Engineer: One tryptophan stands out at this site: a broad, flat ring on a target helix, with smaller greasy side chains around it. The target is a bacterial TerB family tellurite resistance protein, and the binder is a 63-residue minibinder. These are the sequences.

Target: MADEQRLGRDVFIALAAVGWADGNLEQEEADAIVQLAAEEGLELDEIAEIEKATQKPVEVGKIDTSKMDKADRLFAYAVAAWVARVDGHVSPEEITALNKIAKALRLPDKPRELADRIAIEVGKLNGEDGAKPGFYDLPKLRRAIIAGLVRSRAMKAKASS
Starting design: QSIIAAIMAIFAILMAAFEEAKQRKKKKGDDDDDDDDDDEFDDLLEKAMENALKEFKKLIKKQ

Predicted complex (target, then binder):
């Protein structure tokens, strides 16, 4: 249940900034960012800062990445890539914004390409039946993915004994 | 819409991939290599992300 609180204030501010990258942050997106910060157990003053970042545009070039590790940066980028595809098309303006975001987050090309693929595959769920309640048990989903990876690693180790 | 669900799915996939990449590097990480750790880790991470995405797709396809 408390897998861990890995997402800090700077990550949520980065999510707000990437949500503004096309010039508009929808209220539903803003509410989701603030709700996630509260569910992660951030301090009240941290949540207030995040809420402010959802109320006025935050430039992606101004994101403070000094406290974000590579996982945080890839996560923020993958969310941006998913948002860019929410209407089913990626415009030249959105491509330009994604490039700026990747540069601001200092992302290497290979992991960035995989983050794009992740965003695409998650976006396909939105195109089918996005309101499937059972899919949203995310701690269980994460543990199941990890269990599958462990089984794959164990099979390889046995084969090389 | 399911904005929170999408964000948390992305999080689950990435966290699983990072744990796998870190485990693979730790298993080999006591070899006296000293440069370009980003490149070596990025290769491990790329493979872990592909595998984690594959596992995610299996779980949501009901098989």
């Amino acid at each position: 249940m408390a897998d861990e609180q890995r997402l800090g204030r700077d990550v949520f501010i980065a999510l707000a900034a990437v949500g503004w990258a096309d010039g508009n942050l929808e209220q539903e997106e803003a509410d989701a960012i603030v709700q996630l910060a509260a569910e992660e157990g951030l301090e009240l003053d941290e949540i207030a800062e995040i809420e402010k970042a959802t109320q006025k545009p935050v430039e992606v070039g101004k994101i403070d990445t000094s406290k974000m590790d590579k996982a945080d940066r890839l996560f923020a980028y993958a969310v941006a890539a998913w948002v860019a595809r929410v209407d089913g098309h990626v415009s030249p303006e959105e491509i330009t914004a994604l490039n700026k975001i990747a540069k601001a987050l200092r992302l290497p090309d290979k992991p960035r390409e995989l983050a794009d693929r992740i965003a695409i595959e998650v976006g396909k769920l939105n195109g089918e039946d996005g309101a499937k309640p059972g899919f949203y048990d995310l701690p269980k989903l994460r543990r199941a993915i990890i269990a599958g990876l462990v089984r794959s690693r164990a099979m390889k180790a046995k084969a090389s004994s | 819409q399911s904005i929170i669900a999408a964000i948390m799915a992305i999080f689950a996939i990435l966290m699983a991939a990072f744990e796998e990449a870190k485990q693979r590097k730790k298993k080999k990480g006591d070899d006296d290599d000293d440069d370009d750790d980003d490149d070596e880790f990025d290769d491990l991470l790329e493979k872990a992300m592909e595998n984690a995405l594959k596992e995610f797709k299996k779980l949501i396809k009901k098989q």

Engineer: How does the starting design use that tryptophan?

Analyst: The tryptophan is the target's W82, and I3, A6 and I10 on the binder's helix 1 pack against it. I10 also meets the target's F75, A78, V79 and V122. On the binder's helix 2, F56 fills a second greasy patch made by the target's V122, L125, L141 and I145. Charged target residues such as K70, R142 and R153 lie around these patches. Everything said here, structures and outcomes alike, is a likely but untested prediction from a computed structural model.

Engineer: The starting design is the working design, then. What does a mutant do with A to I at position 5, I to F at position 7 and F to A at position 56?

Analyst: It is predicted to weaken binding, so the working design stays. I5 still packs on the target's Y136. F7 gives up L36 and F75 for A32, W82 and V83, keeping V79. A56 holds only I145 and loses V122, L125 and L141. The small alanine probably leaves that patch underfilled, though the swaps came together and can't be separated.

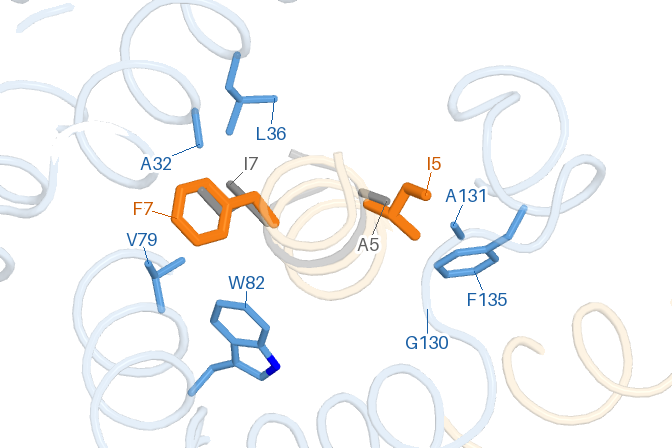
Swaps I to F at position 7 and A to I at position 5, with target residues including L36, V79, W82 and F135; old side chain gray, new one orange, target blue. The close-ups each come from a single predicted structure, whose polar contacts are dashed; the text follows the consensus of the predictions, so the two can differ.

Engineer: Next, all on helix 1: I to G at position 3, L to Y at position 14 and A to Q at position 16?

Analyst: This mutant is expected to hurt badly, and nothing is carried forward. I3 packs on the target's E28, E29, A32 and W82, L14 on F75 and I118, and A16 on I145. The model finds no dependable placement for the mutant, so its new contacts can't be read. Glycine has no side chain to offer W82, which may be part of the cost.

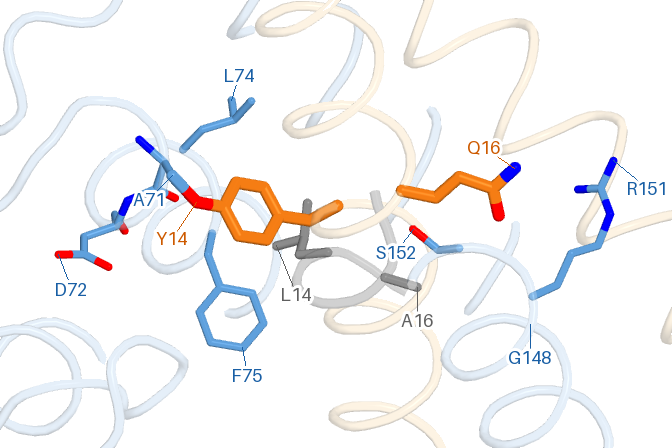
Swaps L to Y at position 14 and A to Q at position 16, near the target's L74, F75, G148 and R151.

Engineer: And I to A at position 4, A to L at position 6, A to P at position 16 and F to D at position 56?

Analyst: Binding is predicted to weaken greatly, and the working design is unchanged. I4 touches the target's A32 and Q35, A6 touches W82, A16 touches I145, and F56 sits in its greasy patch. Again no reliable pose emerges. A likely problem is aspartate's negative charge among V122, L125, L141 and I145.

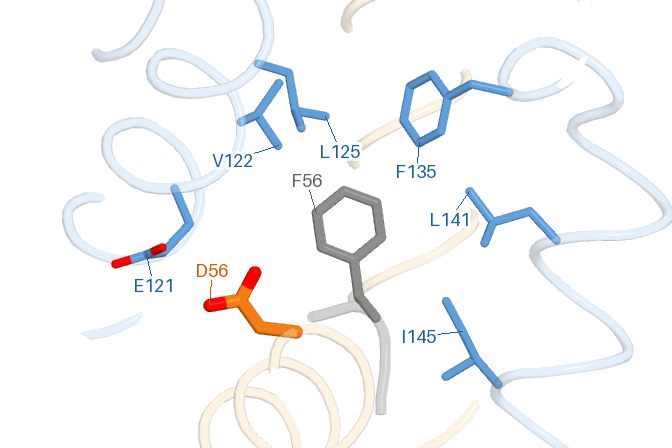
Swap F to D at position 56, laid onto the earlier design's pose, with the target's V122, L125, L141 and I145.

Engineer: Turning to helix 2: E to W at position 50, L to K at position 53 and L to W at position 59?

Analyst: A large loss is predicted, so these swaps are dropped. E50 only grazes the target's L114 and R117 beforehand, while L53 packs on R117, I118 and E121, and L59 on A144 and I145. The mutant's own placement is too uncertain to interpret. Tryptophan may simply be too bulky at position 59.

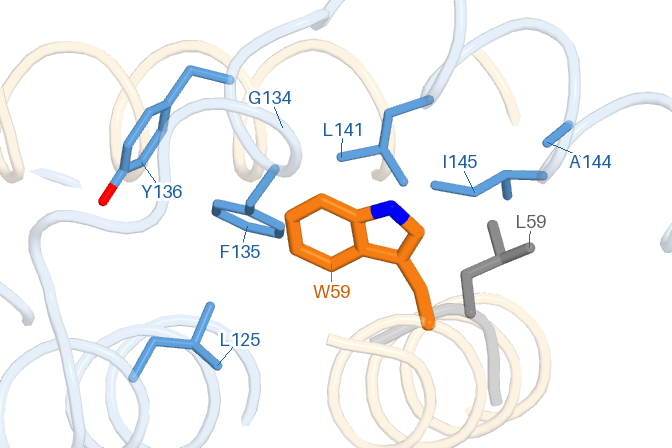
Swap L to W at position 59, laid onto the earlier design's pose, with the target's F135, L141, A144 and I145.

Engineer: What about F to V at position 11, F to M at position 18, K to I at position 22 and K to E at position 57?

Analyst: That combination is expected to hurt, and the working design holds. V11 keeps the target's F75 but loses L7. M18 keeps A71 but loses K70 and L74. Position 22 has no steady target contact either way. E57 still packs on the target's E121, but now brings a negative charge beside another, a plausible penalty.

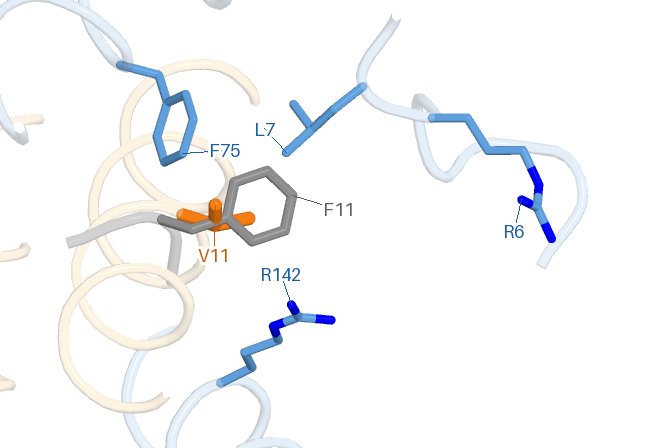
Swap F to V at position 11, with the target's R6, L7, F75 and R142.

Engineer: Then I to Y at position 7, I to F at position 10, M to F at position 49 and L to R at position 53?

Analyst: The prediction is a severe weakening, with no change to the working design. Before the swaps, I7 packs on the target's L36, F75 and V79, I10 lies along F75, A78, V79, W82 and V122, M49 meets P111 and L114, and L53 meets R117, I118 and E121. The mutant has no trustworthy pose. An aromatic ring may be too large for the space I10 occupies.

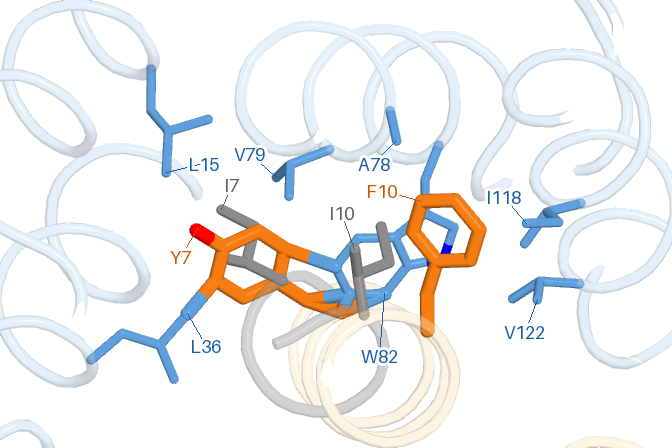
Swaps I to F at position 10 and I to Y at position 7, with the target's L36, V79, W82 and V122.

Engineer: How does M to A at position 8, I to N at position 10 and A to Q at position 52 fare?

Analyst: Much worse, by prediction, and it isn't kept. The binder shifts on the target. N10 makes only glancing contact with the greasy residues that I10 packed on, W82 among them. A8 trades the target's L138 for I145, and Q52 gains a hydrogen bond to R151. The polar amide at position 10 is probably a poor match for such greasy surroundings.

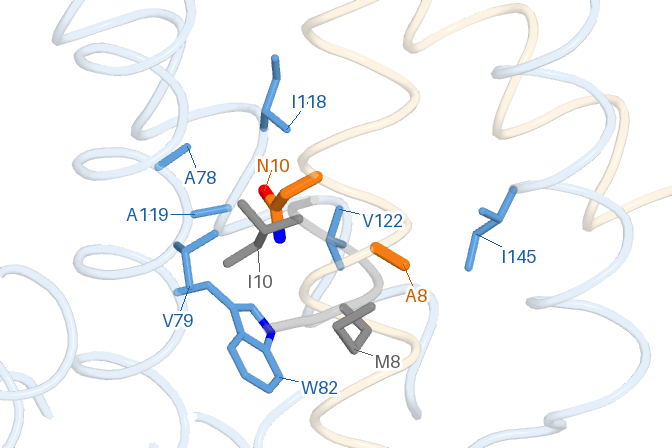
Swaps I to N at position 10 and M to A at position 8, with the target's V79, W82, V122 and I145.

Engineer: Now I to M at position 7, F to Y at position 18 and L to V at position 59?

Analyst: This mutant is predicted to strengthen binding, and all three swaps enter the working design. M7 keeps the target's L36 and V79 and trades F75 for A32 and I33. Y18 keeps A71 and gains D69, losing K70 and L74. V59 keeps A144 but loses I145. Elsewhere, the binder's D36 forms salt bridges with R73 and R106. Methionine's flexible, greasy chain may suit position 7, but no swap can be credited alone.

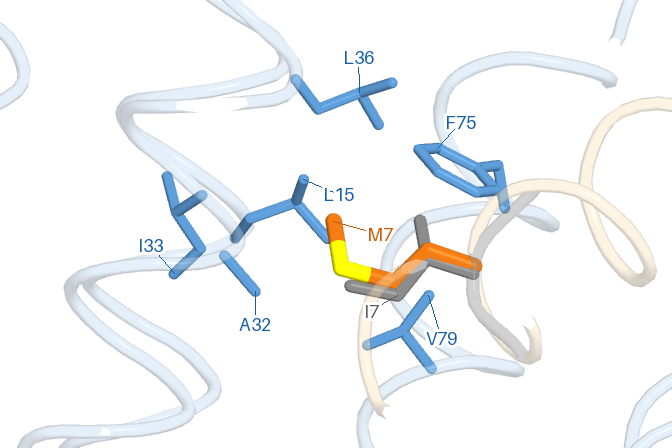
Swap I to M at position 7, with the target's A32, I33, L36 and V79.

Engineer: From that updated design, what follows from Y to K at position 18, L to Q at position 53, E to V at position 55 and Q to N at position 63?

Analyst: Binding is predicted to weaken, so Y18, L53, E55 and Q63 stay. K18 gains a salt bridge with the target's D69 and packs on Q5, losing A71. Q53 hydrogen-bonds to E121 but gives up I118. V55 exchanges I145, G148 and L149 for L141, and N63 loses F135. The new polar contacts probably don't repay the lost greasy packing.

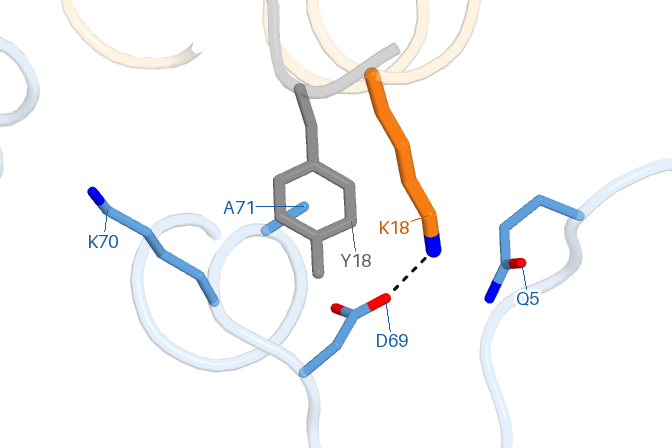
Swap Y to K at position 18, with the target's Q5, D69, K70 and A71.

Engineer: S to L at position 2, E to R at position 20 and F to W at position 56?

Analyst: Expected to hurt a great deal, and not carried forward. S2 scarcely reaches the target's W82 to begin with. E20 packs on L149 and forms a salt bridge with R153, while F56 fills its patch. The mutant can't be placed with confidence. Arginine at position 20 would replace an attraction to R153 with a likely repulsion.

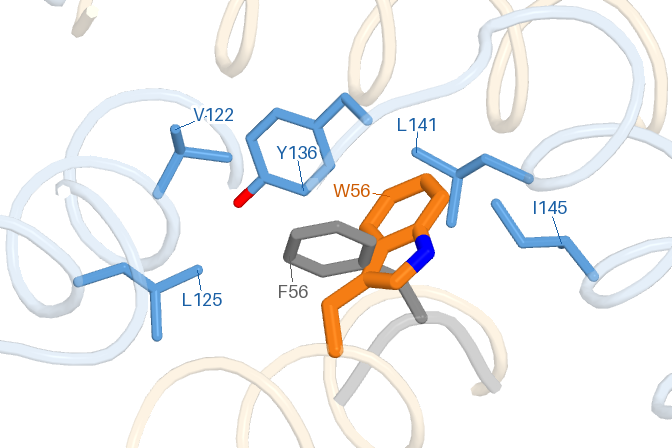
Swap F to W at position 56, laid onto the earlier design's pose, with the target's V122, L125, L141 and I145.

Engineer: What if the mutant has A to G at position 12, A to G at position 16 and F to Y at position 56?

Analyst: It is predicted to bind less well, and the working design remains. G12 loses firm contact with the target's L141 and R142, and G16 does the same with I145. Y56 keeps V122 and L125 but loses L141 and I145. Glycine's missing side chain offers little to pack with, a probable contributor.

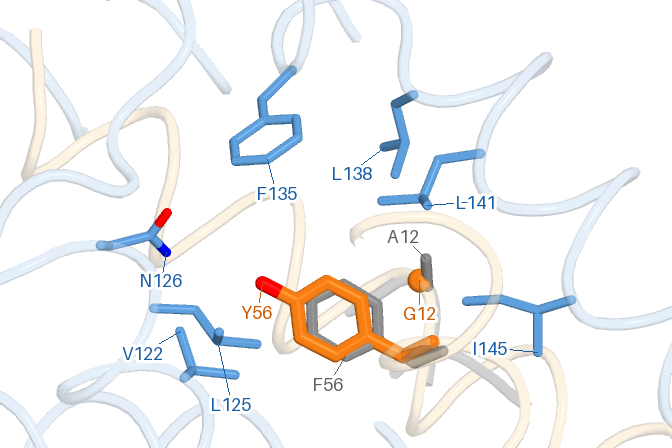
Swaps F to Y at position 56 and A to G at position 12, with the target's V122, L125, L138 and L141.

Engineer: And A to E at position 5, M to Q at position 15 and E to L at position 55?

Analyst: Little change is predicted, so the working design is kept as it is. E5 still packs on the target's Y136 and adds P133. Q15 loses R142. L55 keeps G148 and L149 but drops I145. Elsewhere M8 gains L138, while D36 loses its salt bridge with R106. These gains and losses don't show why the balance comes out level.

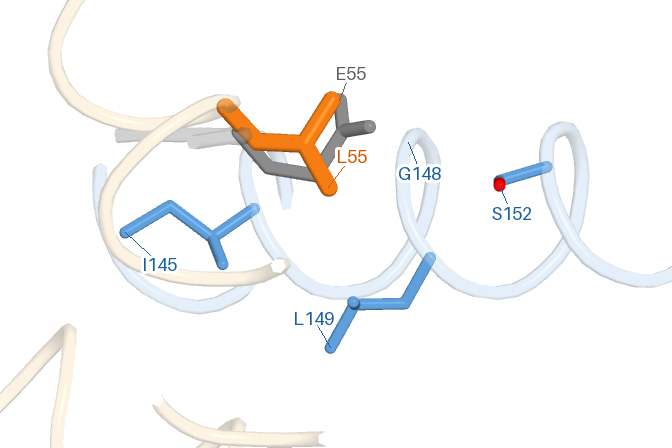
Swap E to L at position 55, with the target's I145, G148, L149 and S152.

Engineer: I to R at position 13, E to F at position 19, L to V at position 45 and L to A at position 53?

Analyst: A large weakening is predicted, and none of it is adopted. I13 packs on the target's I118, E19 has a salt bridge with R142, L45 lightly meets K70 and L74, and L53 packs on I118 and E121. The mutant's interface isn't resolved well enough to read. Arginine's charge is a doubtful substitute for I13's greasy contact.

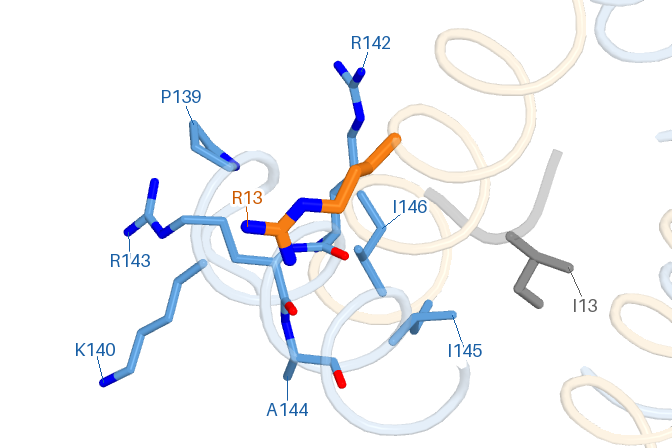
Swap I to R at position 13, laid onto the earlier design's pose, with the target's R142, R143, I145 and I146.

Engineer: How about A to K at position 5, I to L at position 10 and D to N at position 36?

Analyst: No real difference is expected, and the working design stays put. K5's side chain hydrogen-bonds to the backbone of the target's G130, and still packs on Y136. L10 keeps F75, A78, V79 and V122 but exchanges W82 for I118. N36 loses the salt bridges with R73 and R106, though its backbone hydrogen-bonds to K70. Leucine's similar size and greasiness may explain why position 10 tolerates it.

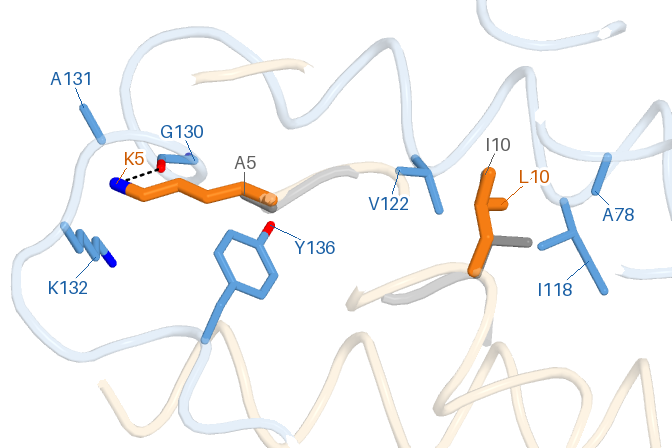
Swaps I to L at position 10 and A to K at position 5, with the target's A78, I118, G130 and Y136.

Engineer: Try M to A at position 7, L to A at position 14 and F to A at position 56.

Analyst: That is predicted to weaken binding severely, so the larger side chains stay. A7 only skims the target's F75 and V79, losing A32, I33 and L36. A14 has no steady contact where L14 met L74, F75 and I118. A56 retains I145 alone. Trimming greasy bulk at all these positions probably costs too much contact.

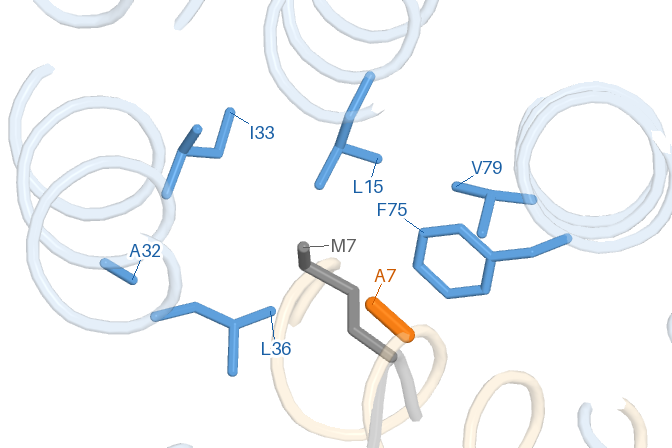
Swap M to A at position 7, with the target's A32, L36, F75 and V79.

Engineer: S to E at position 2, A to N at position 16 and E to K at position 20?

Analyst: Also expected to hurt strongly, with the working design untouched. S2 barely meets the target's W82, A16 packs on I145, and E20 holds R153 through a salt bridge while packing on L149. The mutant has no dependable pose. Lysine at position 20 would probably repel R153.

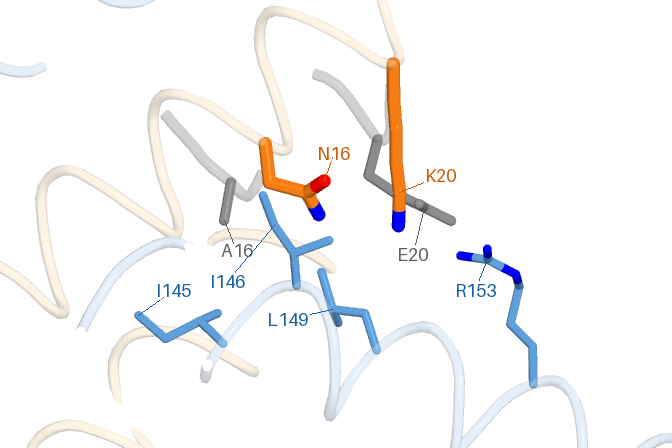
Swaps A to N at position 16 and E to K at position 20, laid onto the earlier design's pose, with the target's I145, I146, L149 and R153.

Engineer: And Q to P at position 1, I to M at position 3, A to I at position 12 and L to I at position 14?

Analyst: Binding is predicted to strengthen, and all four swaps join the working design. P1 loses a faint touch on the target's E28. M3 keeps E28, E29, A32 and W82. I12 keeps R142 and exchanges L141 for L138. I14 keeps L74 and gains A71, but loses F75 and I118. The larger greasy side chain at position 12 may help, though the contacts don't single out any swap.

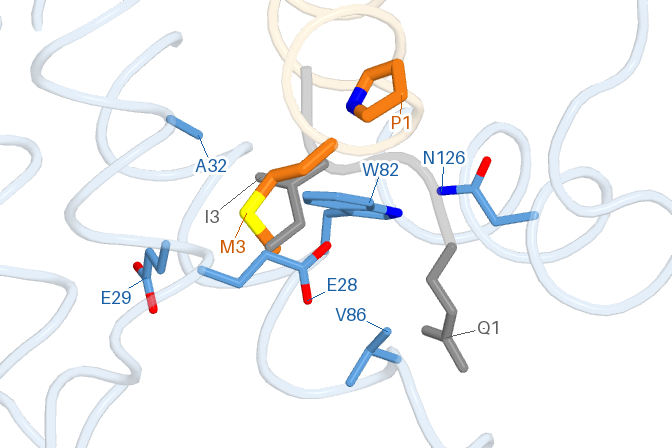
Swaps I to M at position 3 and Q to P at position 1, with the target's E28, E29, A32 and W82.

Engineer: Where does the working design end up?

Analyst: This last mutant is the overall best, predicted to bind far better than the starting design.

Final design: PSMIAAMMAIFIIIMAAYEEAKQRKKKKGDDDDDDDDDDEFDDLLEKAMENALKEFKKVIKKQ

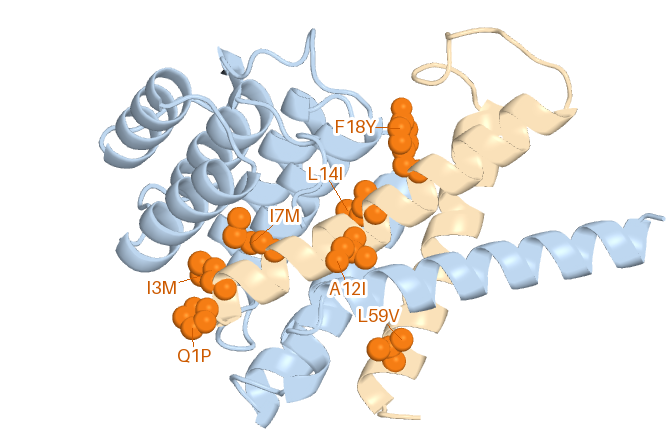
The whole final complex, target pale blue and binder pale orange, with side chains that differ from the start as orange spheres.

Engineer: So what does this target want from a binder?

Analyst: The predictions favor a greasy face on helix 1. Position 3 suits methionine against W82, and position 7 seems to want a flexible, greasy chain: methionine came with a gain, while phenylalanine, tyrosine and alanine all came with losses. Position 10 favors isoleucine or leucine, not asparagine or phenylalanine. Isoleucine at positions 12 and 14 belongs to a favorable set, whereas glycine at 12, and tyrosine or alanine at 14, fell in unfavorable ones.

On helix 2, phenylalanine at position 56 is the one to keep: alanine, aspartate, tryptophan and tyrosine all appeared in weaker mutants. Leucine at position 53 also looks worth keeping, as does a modest valine at position 59.

Around these greasy patches, charge should match. Glutamate at position 20 faces the target's R153, and both positive replacements came with large predicted losses. Tyrosine at position 18 sits well by D69 and A71. Position 5 is more forgiving, since glutamate and lysine there came with little change.

The things to avoid are polar or charged groups in the greasy patches, oversized rings where space seems tight, and like charges face to face. Because the swaps always came in groups, these are leanings for each position, not isolated effects.